# Mutations in a minibinder against Psb28

A tryptophan on a helix stands out in this site on the photosystem II reaction center protein Psb28 from Gloeobacterales. The site also includes a β-strand of mixed charged and nonpolar residues, the loop that follows it, and the C-terminal tail.

Target sequence: MAVAQFLEGINEEITDIRVMASKYDTSRKTALIYIAAPKADLNQVMSFRMRDEEGEITVRDIRSKHLNGKFIGLEISHEMGSDAAWNRFYRFMERMGYA

Starting binder, 88 residues: SNLSPEEAARELERQARALAGIALFYAFRILDGDFGALSELEEVARRVEQPLLRRKALANARDIRRSSDSGDPVLVLPMPYFKKNLNQ

The predicted pose of the binder on its target:
């Protein structure tokens, strides 16, 4: 069972994932995870947890996104500096049904 | 086809997951300098039989080509591009 949560017990639905990879060092990747309709109270958001049977990935780089001054969701920036970190994140995506 | 709405949705999701994995495989080949992989991905996308998935696969391949051809030092890959919007 794989879940993504800002707050314990509140499962979030990921809207989109984009991956930025260095053209010069492809072992370095950043996943940009977009959640258009966060279920958690925004004032209580401090970290983003991706949890499955292997454990938990915690990311603290969370930014609000706005279009024409209107809040449109949260973007989580998950930096992965190694192939091992990427492979771990890829297995989470598979378990969530994103890959 | 005689699939129930639930069965059809599950089959669409299965196909979308398979296509997402294929797209990721080709994207990593592009990042490793095998730019012929982009043309292969475009051909796979054109051959997708399900119209919604074909449209999304072609849009994804176009976005990857645009990012690959840019002067930016990073390649941006949309993922997962098929699962949550399959009913759009």
């Amino acid at each position: 069972m794989a879940v993504a949560q800002f707050l314990e017990g509140i499962n979030e639905e990921i809207t989109d994932i984009r991956v930025m990879a260095s053209k010069y060092d492809t072992s370095r990747k950043t996943a940009l995870i977009y959640i258009a309709a966060p279920k958690a109270d925004l004032n209580q958001v401090m970290s983003f947890r991706m949890r499955d049977e292997e454990g938990e990935i915690t990311v603290r780089d969370i930014r609000s996104k706005h279009l024409n001054g209107k809040f449109i969701g949260l973007e989580i920036s998950h930096e992965m500096g190694s192939d091992a970190a990427w492979n771990r994140f890829y297995r989470f995506m598979e378990r969530m049904g994103y890959a | 086809s005689n699939l129930s709405p639930e069965e059809a949705a599950r089959e669409l999701e299965r196909q979308a997951r398979a296509l997402a994995g294929i797209a990721l495989f080709y994207a990593f080949r592009i990042l490793d300098g095998d730019f012929g992989a982009l043309s292969e991905l475009e051909e796979v996308a054109r051959r997708v039989e399900q119209p919604l998935l074909r449209r999304k696969a072609l849009a994804n391949a176009r976005d990857i080509r645009r990012s690959s051809d840019s002067g930016d030092p990073v390649l941006v890959l949309p993922m997962p591009y098929f699962k949550k919007n399959l009913n759009q």

All structures and binding effects described here are model predictions, and none is an experimental finding. Each design is compared with the parent, meaning the best design so far, and every mutation is in the binder.

## L to Y at position 31, S to Q at position 67

This double variant is predicted to be affinity-lowering. It places an aromatic ring in helix 1 and a longer polar side chain in helix 3. Neither it nor the parent docks reliably, so contacts cannot explain the decline. Both mutations are dropped.

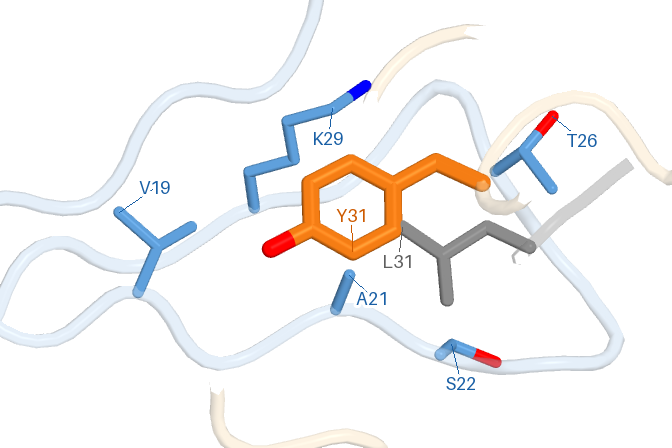
L to Y at position 31 (old side chain gray, new orange), with target V19, A21, S22, T26 and K29 in blue. The close-ups each come from a single predicted structure, whose polar contacts are dashed; only those that persist from model to model count as bonds in the text.

## L to K at position 31

The modelled affinity of this variant is lower than the parent's. A branched hydrophobic residue in helix 1 becomes flexible and positively charged. Lost nonpolar packing is a possible cause, but there is no dependable complex in which to check it. L31 stays.

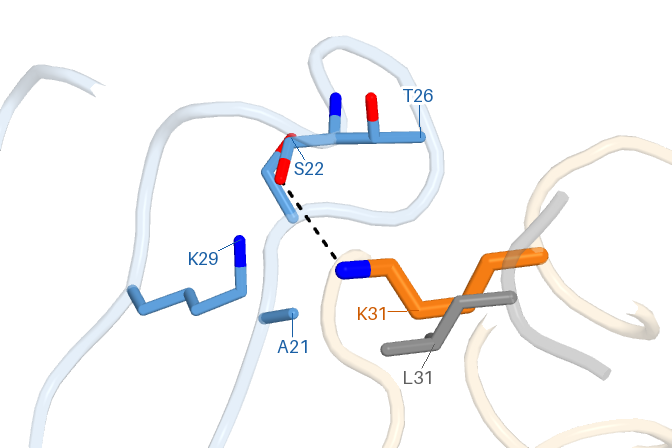
L to K at position 31, with target A21, S22, T26 and K29.

## P to Y at position 78

Set against the parent, this design shows about the same computed binding. The new tyrosine, in the binder's strand, rests against target R18, whereas the parent's placement is uncertain. An aromatic ring can lie favorably along an arginine, but here that brings no evident advantage, and P78 is retained.

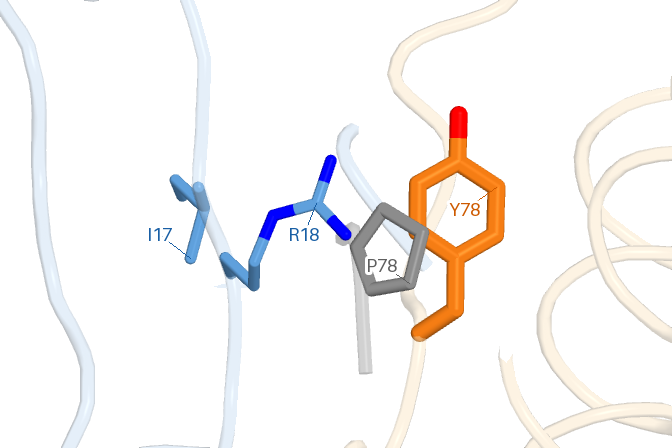
P to Y at position 78, with target I17 and R18.

## A to L at position 20

In this binder, leucine at position 20 is predicted to reduce binding. It adds considerable bulk to helix 1, which may be hard to accommodate, although neither complex is defined well enough to show this. The starting design remains the parent.

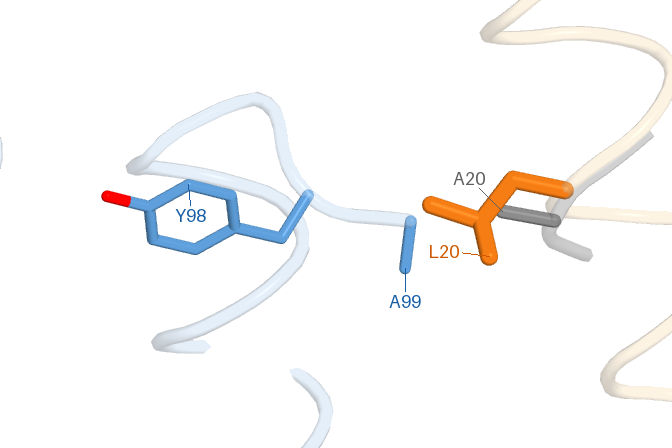
A to L at position 20, with target Y98 and A99.

## F to K at position 28, Y to N at position 81

In silico, these two mutations should raise affinity greatly. The binder now takes a well-defined position. Its K28, in helix 1, lies against target W86 and Y90 and hydrogen-bonds to target N87, while its loop residue N81 contacts target Y98.

Lysine plausibly suits this helical patch because its hydrocarbon stem can cover aromatic rings while its amino group donates a hydrogen bond, which a phenylalanine side chain cannot do. Neither mutation is tested alone, so the gain belongs to the pair. This design becomes the parent.

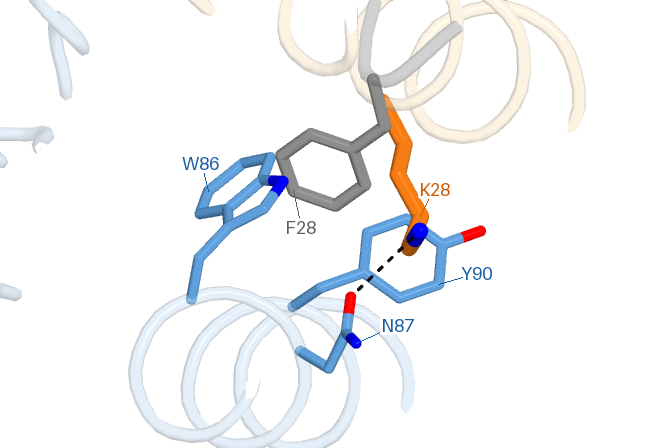
F to K at position 28, with the old binder laid onto the new pose beside target W86, N87 and Y90.

## A to V at position 20, L to V at position 24

The model marks this variant as strongly affinity-lowering. In the parent's helix 1, A20 touches target A99, and L24 reaches target Y90, E94 and A99. With two valines, no reliable complex forms. Valine is wider than alanine, shorter than leucine and less favorable in helices than either, so both mutations could contribute. Neither is kept.

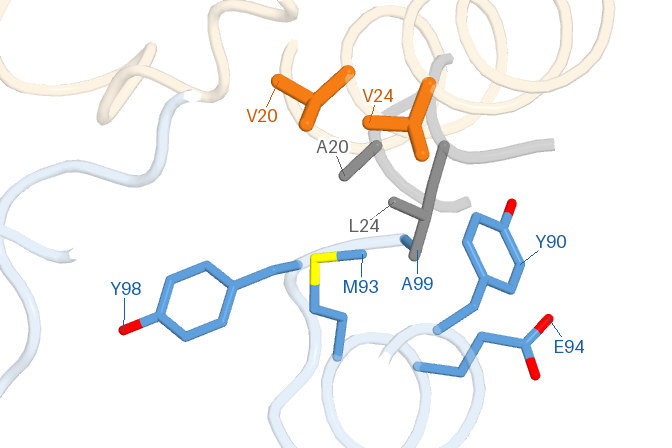
L to V at position 24 and A to V at position 20, with target Y90, M93, E94, Y98 and A99.

## A to L at position 20, in the K28 and N81 background

Here the leucine variant's predicted affinity is far lower than the parent's. The parent's alanine sits against target A99, and with leucine the binder loses its defined placement. Leucine favors helices, so crowding against the target's tail is a likelier cause than a weakened helix. A need for a small residue would also fit the earlier leucine and valine designs. A20 stays.

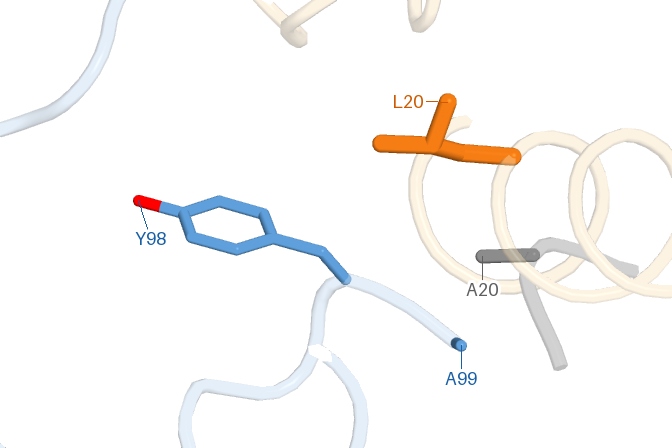
A to L at position 20, beside target Y98 and A99.

## S to Q at position 68, V to I at position 76

Against the parent, this design's computed binding is far inferior. The backbone of binder S68, in helix 3, hydrogen-bonds to target K23, but Q68 makes no lasting contact, and the bonds from binder S67 and S70 to that lysine also disappear. In the binder's strand, V76 lies against target R18 and M20, whereas I76 only grazes target R18 and V19. Two parts of the interface deteriorate together, so the loss cannot be assigned to one mutation. Both are discarded.

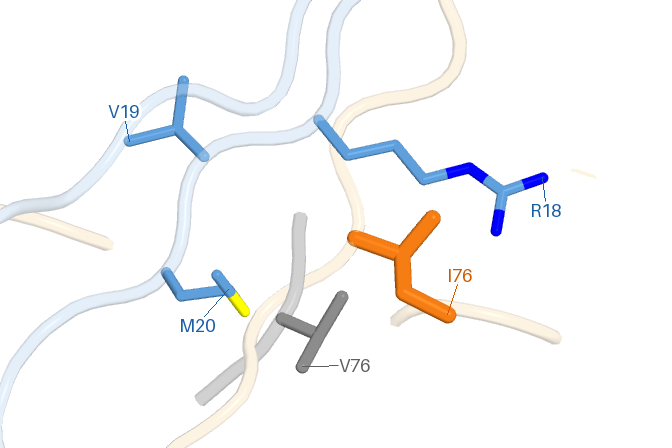
V to I at position 76, with target R18, V19 and M20.

## D to I at position 72

In this binder, isoleucine at position 72 is expected to reduce binding. The loop aspartate hydrogen-bonds through its backbone to target K23, while the isoleucine merely brushes target A21. The binder shifts: G21 and L24 gain contacts with target Y98, but A20 leaves target A99, and S67 and S68 release target K23. Aspartate probably supports a turn that a β-branched residue adopts poorly, and its charge may also complement the lysine. D72 is retained.

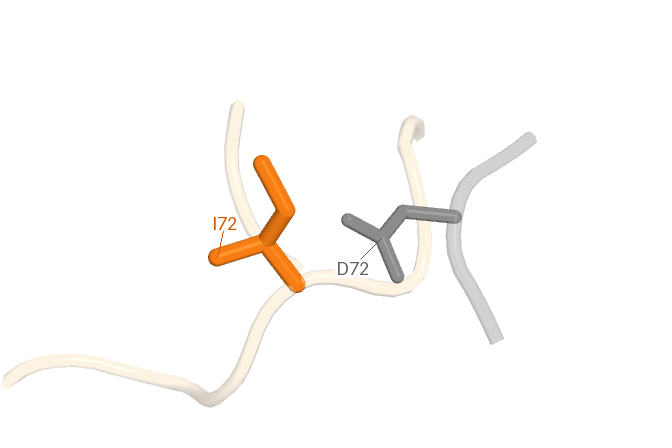
D to I at position 72, with the old binder laid onto the new pose and no target residue near enough to draw.

## K to I at position 28, V to A at position 76

In silico, this pair should lower affinity sharply. The parent's K28 engages target W86, N87 and Y90, and its V76 covers target R18 and M20, but the variant cannot be placed with confidence. Isoleucine lacks lysine's reach and polar tip, and alanine offers less packing surface than valine. Either deficit could matter, and the parent stands.

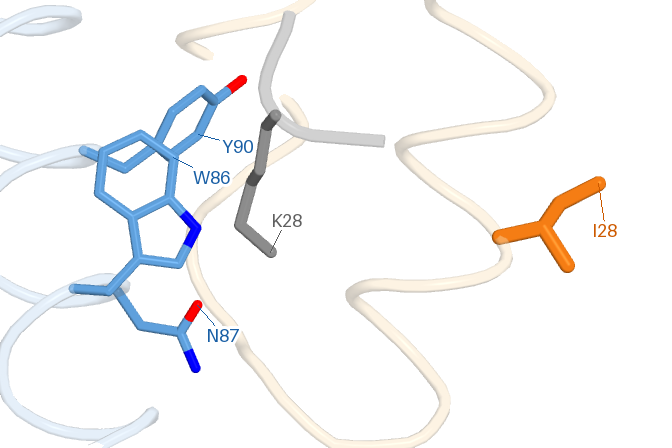
K to I at position 28, with the variant laid onto the earlier design's pose beside target W86, N87 and Y90.

## L to F at position 31, V to I at position 76

This variant is predicted to be strongly affinity-lowering. Binder L31 fits among target V19, K29 and W86, and its backbone hydrogen-bonds to that lysine. Enlarging both L31 and V76, which lies on target R18 and M20, leaves no trustworthy docked arrangement. Both mutations preserve hydrophobicity, which suggests a problem of shape at one or both positions. Neither is carried forward.

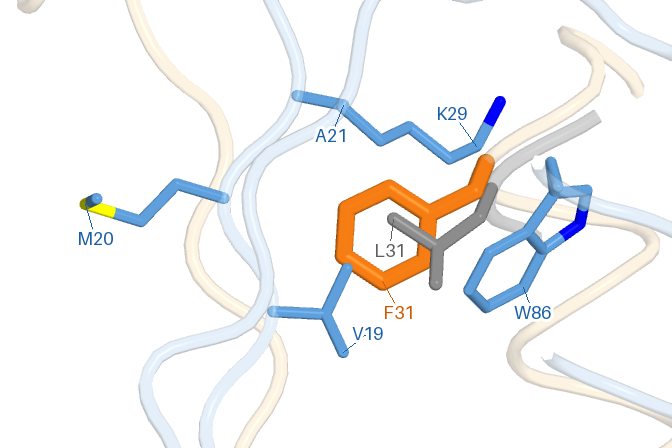
L to F at position 31, with target V19, M20, A21, K29 and W86.

## L to Y at position 24

Modelled affinity is lower for this variant than for the parent. Leucine contacts target Y90, E94 and A99, whereas tyrosine leaves the target's helix and lies on Y98 and A99 in its tail. Binder A20 loses target A99, and binder K83 loses a hydrogen bond to the backbone of target G97. The ring seems to fit this junction less well than leucine does, and L24 stays.

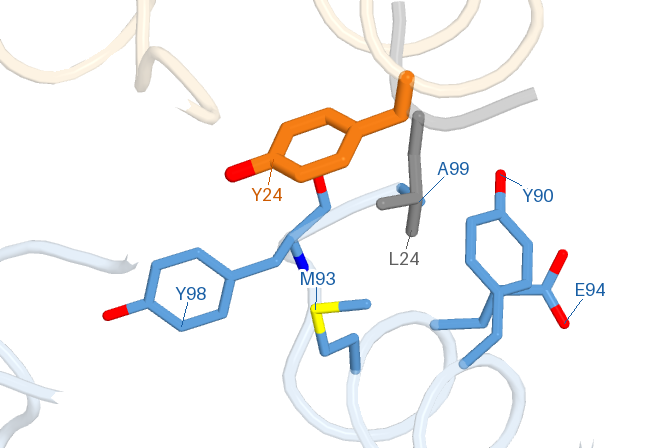
L to Y at position 24, with target Y90, M93, E94, Y98 and A99.

## D to E at position 63

Compared with the parent, this design has superior predicted binding. The aspartate in helix 3 has no persistent partner on the target, while glutamate forms a salt bridge with target R18. The charge is unchanged, so the extra methylene probably supplies the necessary reach. Binder P80 also gains packing and a backbone hydrogen bond with target A99. This design becomes the parent.

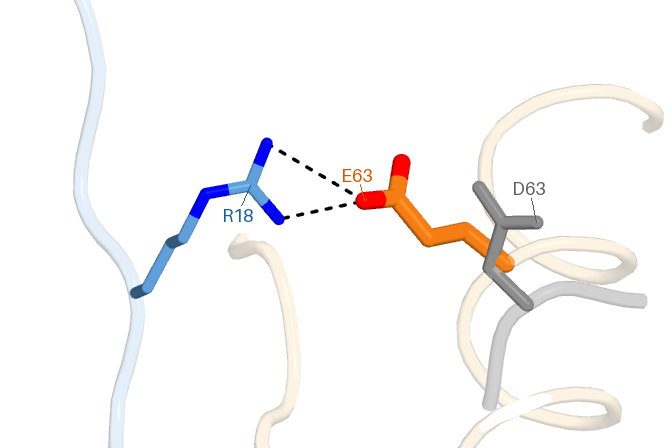
D to E at position 63, with target R18.

## S to Q at position 70

In this binder, glutamine at position 70 greatly reduces computed binding. The loop serine bonds to target K23 through both backbone and side chain, and glutamine keeps neither bond. Binder S67 and S68 also lose that lysine, and binder P80 loses its backbone bond to target A99. The short hydroxyl side chain appears to organize a cluster of oxygens around the lysine in a way the longer amide cannot. S70 is retained.

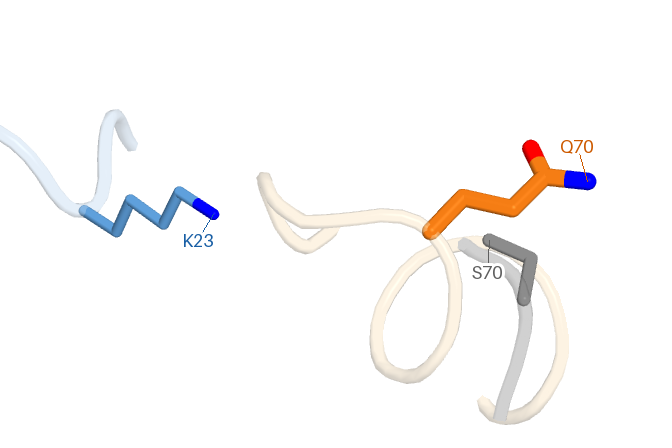
S to Q at position 70, with target K23.

## L to V at position 77

In silico, this mutation should raise affinity by a large margin. Both residues pair backbone to backbone with target V19, so the direct contact does not explain the gain. Valine favors β-strands and may steady the binder's strand against the target's.

Elsewhere, binder P78 now meets target R18, binder N81 hydrogen-bonds to the backbone of target Y98, and binder K83 forms a salt bridge with target E13. Binder L24 gives up target M93 and E94, and binder M79 gives up target Y98. The V77 design becomes the parent.

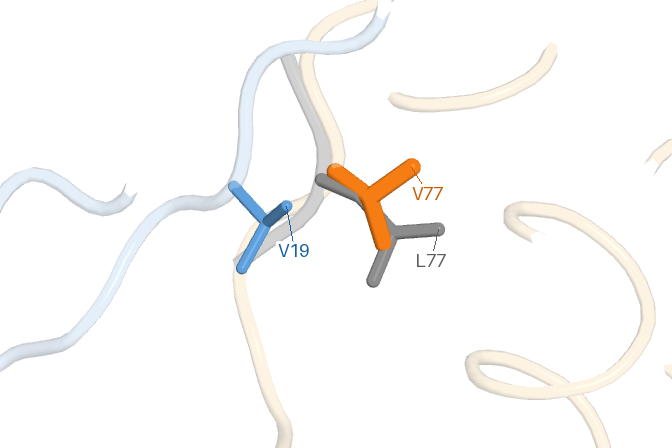
L to V at position 77, with target V19.

## L to Y at position 31, P to D at position 73

The model classes this variant as strongly affinity-lowering, although both residues gain local contacts. Binder Y31 keeps leucine's packing partners, adds target A21, and hydrogen-bonds to the backbone of target V19, though the bond to target K29 is lost. Binder D73 keeps the loop proline's backbone bond to target K23 and its packing against target Y24, and adds a hydrogen bond to that tyrosine.

Farther away, binder M79 regains target Y98, but binder P78 and K84 lose their packing against target R18 and D16 respectively, and the salt bridge to target E13 breaks. A bulkier residue or a looser loop may disturb the overall fit. Both mutations are dropped.

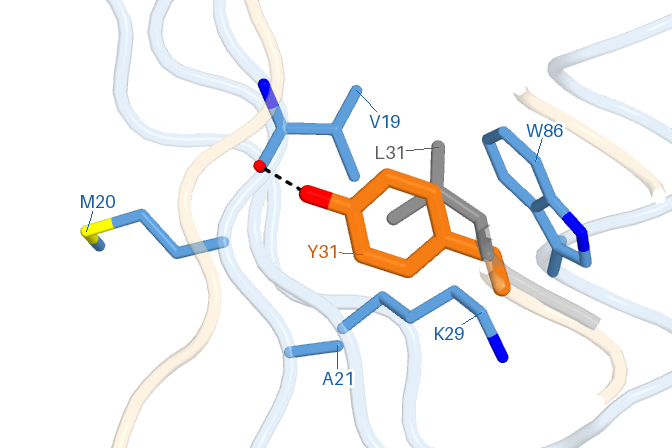
L to Y at position 31, with target V19, M20, A21, K29 and W86.

## The resulting design

The best design carries F to K at position 28, D to E at position 63, L to V at position 77 and Y to N at position 81. Its predicted binding is far better than the start's, and its interface is modelled with confidence.

Final sequence: SNLSPEEAARELERQARALAGIALFYAKRILDGDFGALSELEEVARRVEQPLLRRKALANAREIRRSSDSGDPVLVVPMPNFKKNLNQ

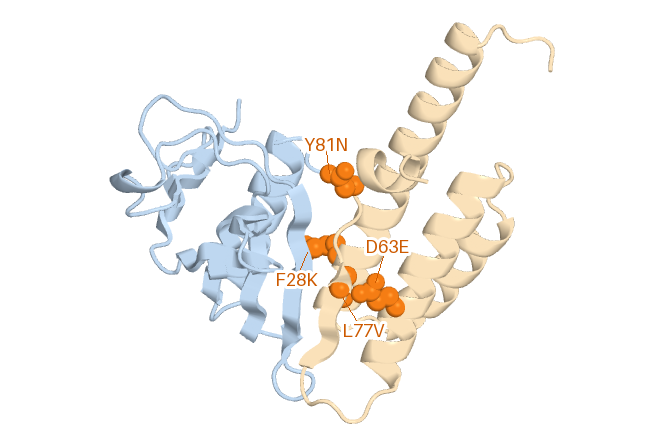
The whole final complex, with the target pale blue, the binder pale orange, and side chains that differ from the start as orange spheres.

## What the predictions favor

The predictions favor a binder that pairs with the target's strand: the backbones of binder L75, V77 and M79 bond to target A21, V19 and I17, with valine preferred over leucine at position 77. Complementary charges flank this pairing. Binder E63 is long enough to reach target R18, and binder K83 and K84 meet target E13 and D16.

Along binder helix 1, the favored pattern is a small residue at 20, leucines at 24 and 31, and a long, polar-tipped residue at 28 across target W86, N87 and Y90. The gain with K28 is seen only together with binder N81, which contacts target Y98. Target K23 is best surrounded by backbone groups from binder positions 67, 68, 70 and 72, with serine at 70 and aspartate at 72.

Single mutations argue against bulk at binder position 20, tyrosine at 24, lysine at 31, glutamine at 70 and isoleucine at 72. Aromatics at 31 and replacements for V76 also fare poorly, but only paired mutations test them. In these models, new local contacts are no guarantee of improvement when the rest of the interface is disturbed.